# Recognition of cytidine deaminase by a nanobody

The surface that this nanobody covers on Nocardia cytidine deaminase has two parts. One is a helical stretch near the N-terminus, where aspartate and glutamate side chains lie among leucines. The other is a region of strands and loops near the C-terminus, which mixes nonpolar side chains with further glutamates.

Target sequence: MSWRNTTPQPIQDDMDDLLDHALNLAEERLAQRGEFYPFGMAIGASGERKLIGAGTGDAQQAKAMNFEALRSMRTDIRAAAVVVDMVLPETGSNGIEVHIEHSSGLAIGVLEPYTISRGEVHPEPLEGFTAQRLIW

Starting nanobody sequence: QLQLVESGGGLVQAGGSLRLSCTASGSVFAMGWFRQGPGKEREFVASIRWYSGSTYYVDSVKGRFTISRDNAKNTLYLQMNSLKSEDTAVYYCAAADLGLYAVIAHWGKGTRVTVSS

Predicted structure:
């Protein structure tokens, strides 16, 4: 059932590492400003985490530009994520959406619903889903 | 599938300290501790995000308990200082991983902590 059942441990570790740090940065920016601009993050071939701040214009354009930047780096990285702030259409609540791919071919999406009160981010349980491959 | 093995519980005097451990058999995204006191519901104590190390605590333990992990050993720790009789409970290790439809929580069998006055 879970993608974890068919995925080697080092790939799972890369996915979890990237997801964790992507969410942490988004939460920090939300706590500071109540919003964040789309960004990318990657794990280099040697294991170094890289922050990608590609994009200008509106959030949709910035999201697309982060994907393009990551595609241009795909021979130098082994895992990548694009992170966006969104409004959930079903509830009107806010959420952090993380698209994560691994060079092995794995692609998943993660949604972290959240609220903000008194400058603190209150995340809710994560939801996972299958994603399209857009980088590799 | 994921196995969680707790240890470190015991009997301790109020004001004393204990360190709980929990080893996970596989990949984790986050781990934490919950506790259930006599006649009470299970309550959250503390959690840690595995790679970033970000920590979260219930107010009643802040300043007294420290959660930490050793990524290489896949082991979670809870250092409990300045223990009070109210801390008496079975402490459960929990782990989250991410499936397609929901975060899956895995639970240990629990380790008993008894704080005597």

Every structure and binding effect described here is a computational prediction rather than a measurement. Numbering runs sequentially along each chain and follows no antibody scheme. Target residues are always identified as such, and all others belong to the nanobody. Each variant is made from, and compared with, the best design so far, called the template.

## S27Q/D97Q/A102W

S27Q/D97Q/A102W is predicted to impair binding. In the starting design, Ser27 hydrogen-bonds to target Gln9 and Asp13, Asp97 forms a salt bridge with target Arg4, and Ala102 grazes target Leu126. The swaps lengthen the first side chain, neutralize the second and greatly enlarge the third. No reliable placement emerges for the variant, and any of these changes could be responsible.

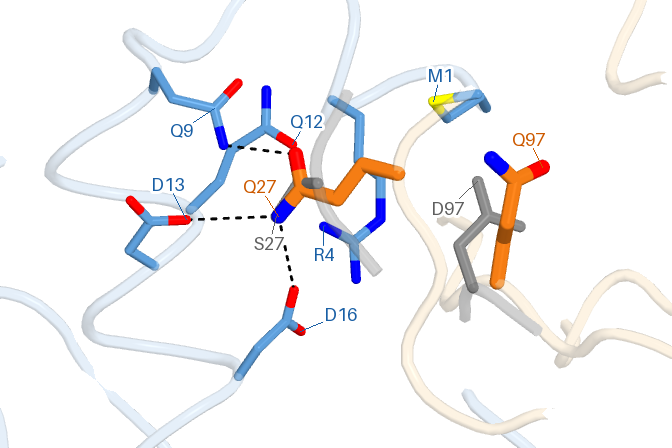
The S27Q and D97Q swaps near target Arg4, Gln9 and Asp13, with old side chains in gray, new ones in orange and target residues in blue. Throughout, dashed lines are the polar contacts of just the one model drawn; the description keeps to bonds found in a majority of the models.

## G26Y/S27L/Y51K

For G26Y/S27L/Y51K, the prediction is weaker binding. Gly26 has no steady partner, but Tyr51 hydrogen-bonds to target Asp13 and lies against target Asp16, Asp17 and Asp20. Lysine might seem suited to these acids, yet it comes with the loss of the Ser27 hydroxyl and a bulky ring at position 26. The variant cannot be positioned with confidence, so the causes remain entangled.

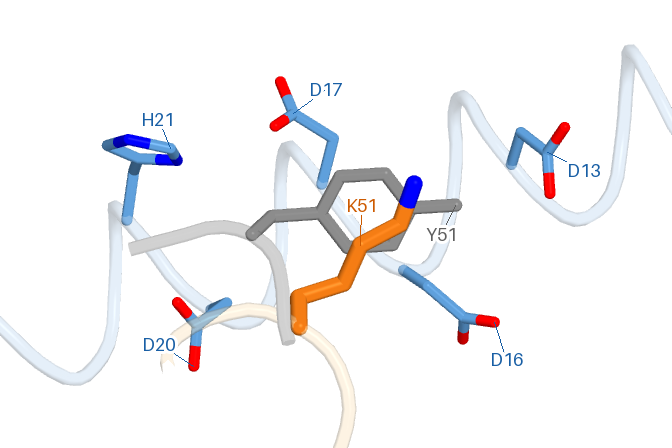
The Y51K swap beside target Asp13, Asp16, Asp17 and Asp20.

## R49M/S54P/V103I

Following R49M/S54P/V103I, computed binding is reduced. In the template, Arg49 forms salt bridges with target Glu27 and Glu112, Ser54 hydrogen-bonds to target Asn24, and Val103 rests on target Leu126. Methionine cannot supply the charge, nor proline the hydroxyl. These are plausible costs, although there is no dependable model of the new complex to confirm them.

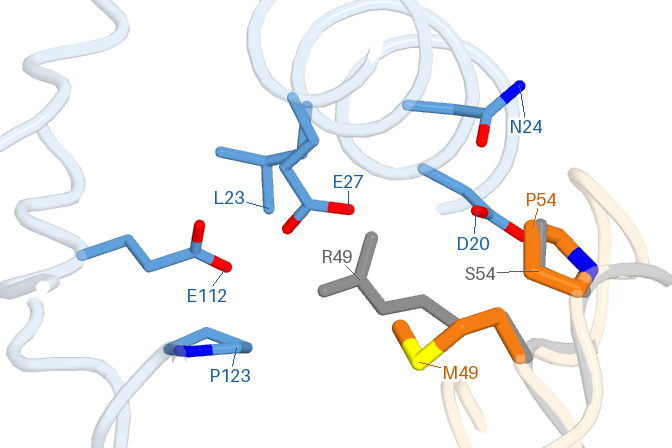
R49M and S54P, superimposed on the template's pose, near target Asn24, Glu27 and Glu112.

## S54G/L98G/Y101L

The modelled effect of S54G/L98G/Y101L is unfavorable for binding. The glycines remove the side chains through which Ser54 meets target Asn24 and Leu98 meets target Leu126, while Tyr101 has only glancing contacts to lose. The variant's orientation is unresolved, but reduced packing and floppier loops could both contribute.

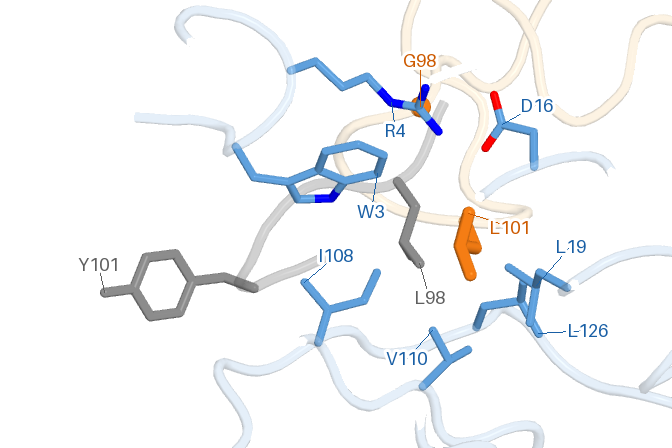
L98G and Y101L, overlaid on the template's pose, with target Trp3, Leu19, Val110 and Leu126.

## F29V/R49V

F29V/R49V is expected to impair binding severely. Both original residues span the two parts of the site: Phe29 lies against target Leu19, Asp20 and Leu126, and Arg49 links target Glu27 and Glu112. No convincing complex is found with the valines, which are probably too short for either role and offer no charge.

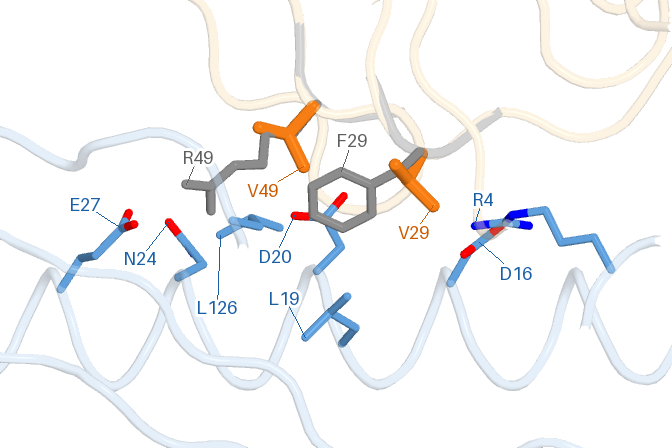
F29V and R49V, placed on the template's pose, among target Leu19, Asp20, Glu27 and Leu126.

## Y51R/S52T

For Y51R/S52T, the prediction is improved binding. Arg51 replaces tyrosine's hydrogen bond to target Asp13 with a salt bridge and still lies along target Asp16 and Asp17. Thr52 keeps serine's hydrogen bonds to target Asp20 and adds packing against it. Elsewhere, Tyr56 now meets target Pro123, and Lys62 pairs with target Glu120. A better charge match to the acidic helix is a reasonable explanation, although neither swap is tested alone. This variant becomes the template.

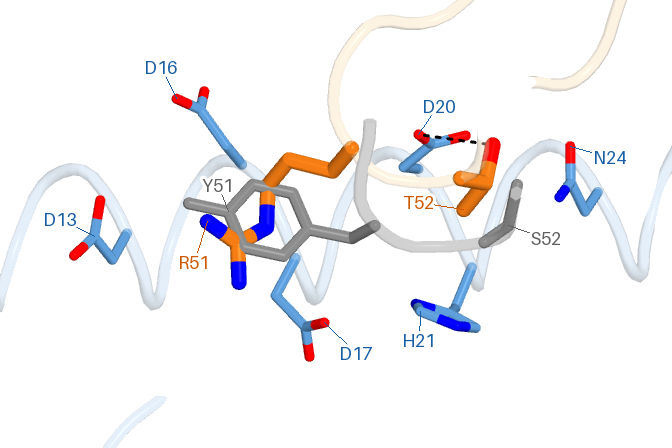
Y51R and S52T alongside target Asp13, Asp16, Asp17, Asp20 and His21.

## L100I/Y101R/A105S

With L100I/Y101R/A105S, predicted binding is enhanced. Ile100 gains a faint contact with target Gly128, Arg101 brushes that residue much as tyrosine does, and position 105 has no steady partner before or after. The contacts do not explain the gain, though extra positive charge may suit so acidic a surface. All three swaps are carried forward.

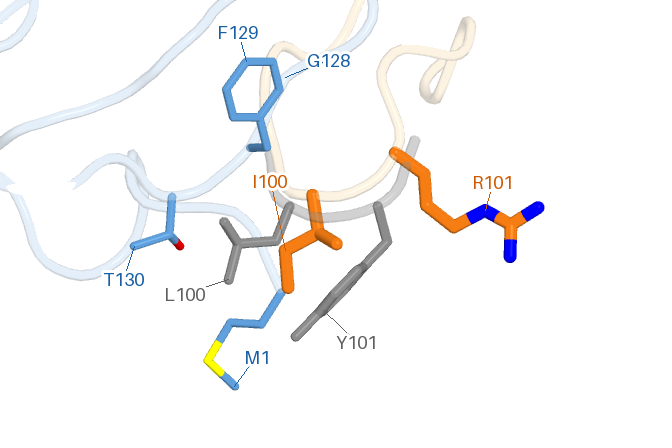
L100I and Y101R near target Met1, Gly128, Phe129 and Thr130.

## V28G/A102S/V103G

The computed effect of V28G/A102S/V103G is strongly unfavorable for binding. Val28 makes no lasting contact, Ala102 only skims target Pro125 and Leu126, and Val103 skims the same leucine. Even so, the variant has no well-defined position on the target. Little direct contact is at stake, so the cause may lie in how this combination shapes the nanobody's loops.

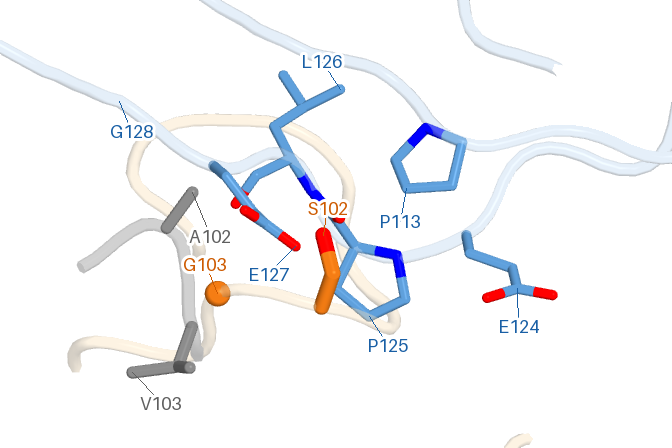
A102S and V103G, superimposed on the template's pose, beside target Pro125, Leu126 and Glu127.

## F29L/R51K/L98G

F29L/R51K/L98G is predicted to weaken binding greatly. In the current template, Phe29 and Leu98 both press against target Leu19 and Leu126, while Arg51 forms a salt bridge with target Asp17. The swaps shrink the nonpolar pair and, while keeping the charge at 51, remove arginine's broad hydrogen-bonding group. Either loss could matter, but the variant yields no trustworthy complex to inspect.

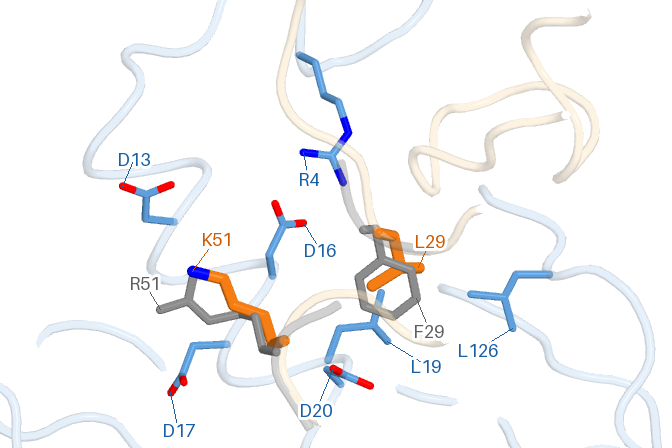
F29L and R51K with target Asp16, Asp17, Leu19, Asp20 and Leu126.

## R49P/D97N/A102F

For R49P/D97N/A102F, modelling gives much poorer binding. Arg49 in the template pairs with target Asp20, Glu27 and Glu112 and leans on target Leu23. Proline cannot maintain that network and may distort the backbone. The other swaps alter Asp97, which hydrogen-bonds to target Ser2, and add bulk near target Pro125. They may share the blame, since the new arrangement is uncertain.

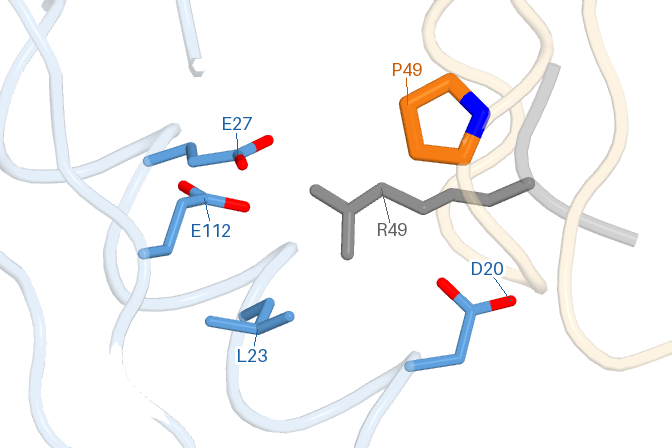
R49P, overlaid on the template's pose, with target Asp20, Leu23, Glu27 and Glu112.

## V28G/A102S

After V28G/A102S, modelled binding is reduced. Gly28, like valine, has no steady partner, and Ser102 only grazes target Leu126, so the contacts reveal little. Val28 may help support its own loop. The loss is smaller than with V28G/A102S/V103G, which suggests that V103G adds to the harm in this setting.

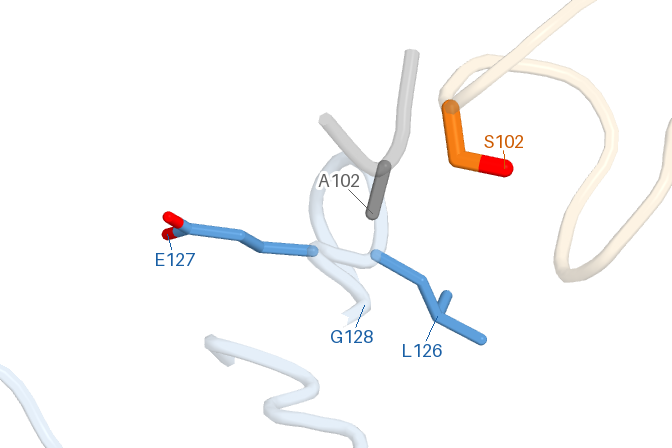
The A102S swap near target Leu126, Glu127 and Gly128.

## T52S/S54Y

The predicted effect of T52S/S54Y is probably unfavorable for binding. Tyr54 makes fuller contact with target Asn24, but Ser52 retains only a hydrogen bond to target Asp20, giving up threonine's packing and backbone bond. Arg49 gains hydrogen bonds while losing its salt bridge to target Glu112, and Arg51 loses its backbone bond to target Asp20. The looser fit around that aspartate may outweigh the gains, and the template stands.

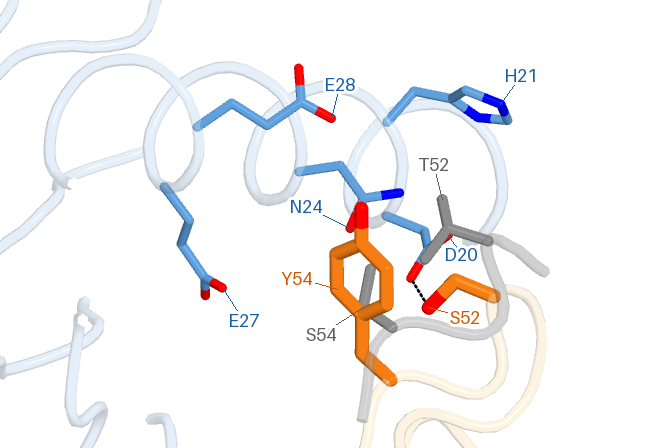
T52S and S54Y beside target Asp20, His21 and Asn24.

## S27H/F29H/R49K

S27H/F29H/R49K is expected to impair binding sharply. Histidine replaces both Ser27, which hydrogen-bonds to target Gln9, and Phe29, which covers target Leu19 and Leu126. A polar ring may suit those leucines poorly, and lysine may be unable to engage several carboxylates as Arg49 does. Both ideas remain inferences, as the variant has no reliable docked position.

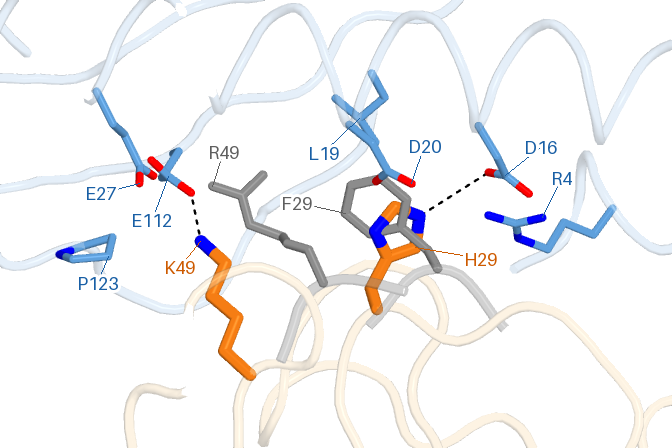
F29H and R49K among target Leu19, Asp20, Glu27 and Glu112.

## A102S/V103G/I104V

For A102S/V103G/I104V, the prediction is greatly improved binding. Ser102 now hydrogen-bonds to the backbone of target Leu126, a residue that alanine only brushes. Gly103 and Val104 make no steady contact, but Leu98 gains packing against target Val110, while Arg49 gives up its salt bridge to target Glu112. This variant becomes the template.

The same A102S/V103G pair accompanies a large predicted loss when combined with V28G. Keeping Val28, introducing Val104, or both may let the loop settle where the serine hydroxyl is useful.

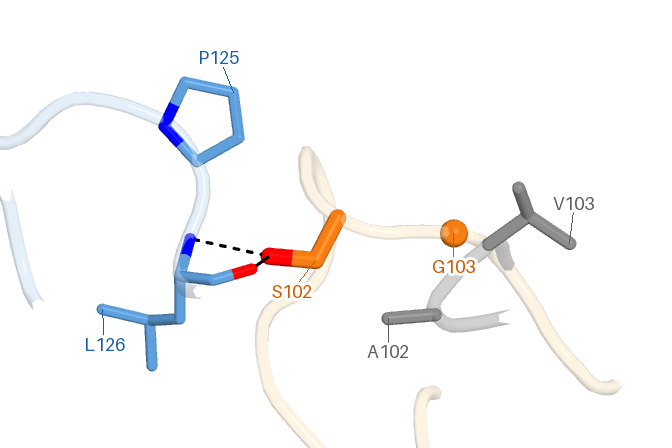
A102S and V103G near target Pro125 and Leu126, with the earlier nanobody superimposed on the variant's pose.

## R51F/L98Y

Following R51F/L98Y, computed binding falls steeply. Phe51 covers the same aspartates as arginine but cannot form its salt bridges to target Asp13 and Asp17. Tyr98 stays against target Val110 and Leu126 and adds a hydrogen bond to target Trp3. Other hydrogen bonds appear, but Arg49, Tyr56 and Lys62 lose contact with target Leu23, Pro123 and Glu120, respectively. The new contacts apparently fail to offset the lost charge pairing, though the larger ring at 98 may carry its own cost.

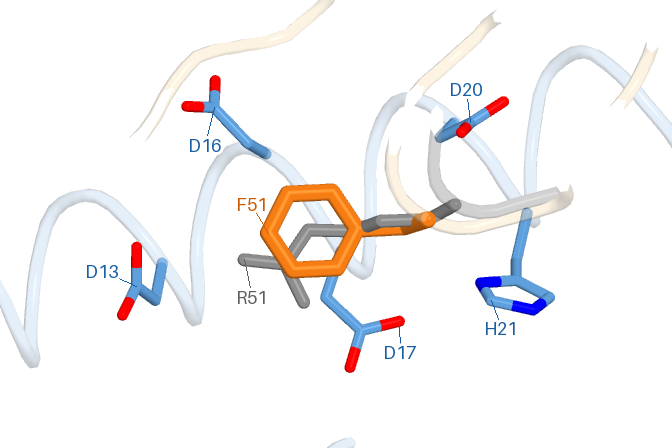
The R51F swap beside target Asp13, Asp16, Asp17 and Asp20.

## S27T/F29Y/R49K

The modelled effect of S27T/F29Y/R49K is highly unfavorable for binding. Ser27 makes only light contact in this template, whereas Phe29 sits against target Asp16, Leu19 and Asp20, and Arg49 bridges target Asp20 and Glu27. Conservative as the swaps look, no credible complex results. The added hydroxyl at 29 may not fit, or lysine may again be an inadequate substitute at 49.

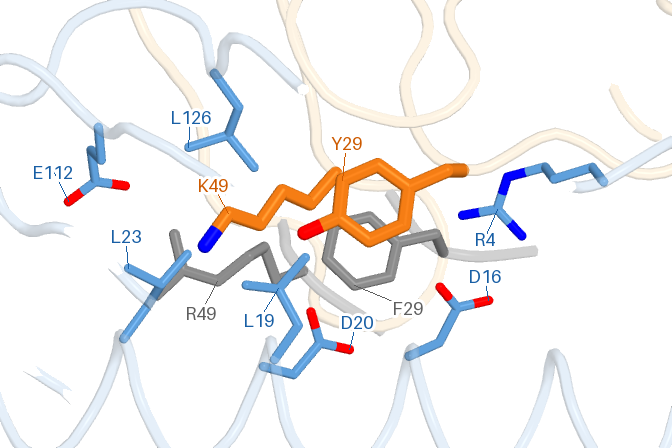
F29Y and R49K with target Asp16, Leu19, Asp20 and Leu23.

## V28A/R51Y/S102G

V28A/R51Y/S102G is predicted to impair binding. Tyr51 keeps much of arginine's packing but neither salt bridge, Gly102 loses the hydrogen bond to target Leu126, and Ala28 merely grazes target Asp16. As with R51F/L98Y, Tyr56 and Lys62 part from the target. These losses seem to outweigh the renewed contacts of Phe29 with target Leu126 and the salt bridge from Asp97 to target Arg4.

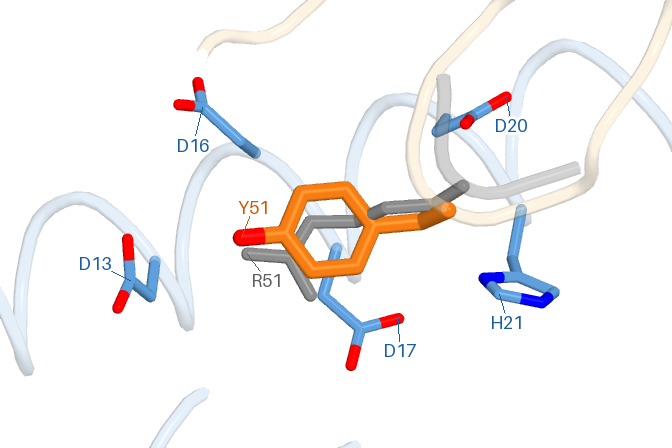
The R51Y swap near target Asp13, Asp17, Asp20 and His21.

## The design carrying Y51R/S52T/L100I/Y101R/A102S/V103G/I104V/A105S

The best design overall combines Y51R/S52T, L100I/Y101R/A105S and A102S/V103G/I104V. Its interface is modelled with confidence, and its predicted binding is far better than that of the starting nanobody.

Final sequence: QLQLVESGGGLVQAGGSLRLSCTASGSVFAMGWFRQGPGKEREFVASIRWRTGSTYYVDSVKGRFTISRDNAKNTLYLQMNSLKSEDTAVYYCAAADLGIRSGVSHWGKGTRVTVSS

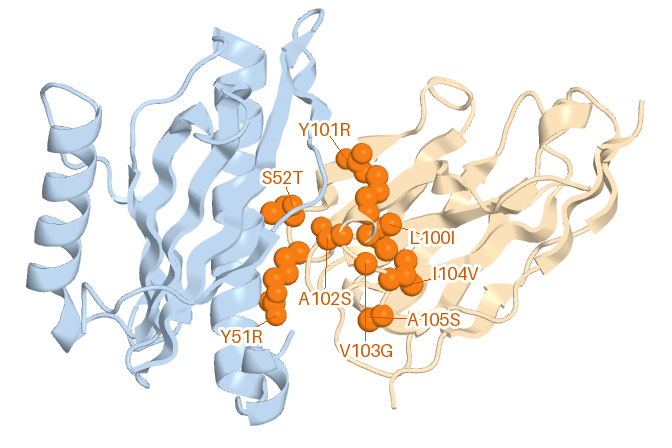
The whole final complex, with the target in pale blue, the nanobody in pale orange and side chains that differ from the start as orange spheres.

## What this surface asks of a binder

Along the acidic helix, the predictions favor side chains that combine charge pairing with packing. Arg51 engages target Asp13 and Asp17, and Arg49 engages target Asp20 and Glu27. Both also lie against target Asp20, as do the nonpolar ring of Phe29 and the small, hydrogen-bonding Thr52.

Across the strands and loops, they favor an aliphatic side chain at 98, against target Val110 and Leu126, and a small hydroxyl at 102 for the backbone of target Leu126, provided the neighboring residues suit it. Tyr56 and Arg101 add contacts at target Pro123, Lys62 pairs with target Glu120, and Asp97 meets target Arg4 near the N-terminus.

The predictions argue against replacing Phe29, Arg49 or Leu98, exchanging Arg51 for a neutral ring, shrinking Val28, or assuming that lysine can stand in for arginine. Every variant carries several swaps, so these preferences are best supported in combination, and a swap that accompanies a predicted loss in one setting may belong to a gain in another.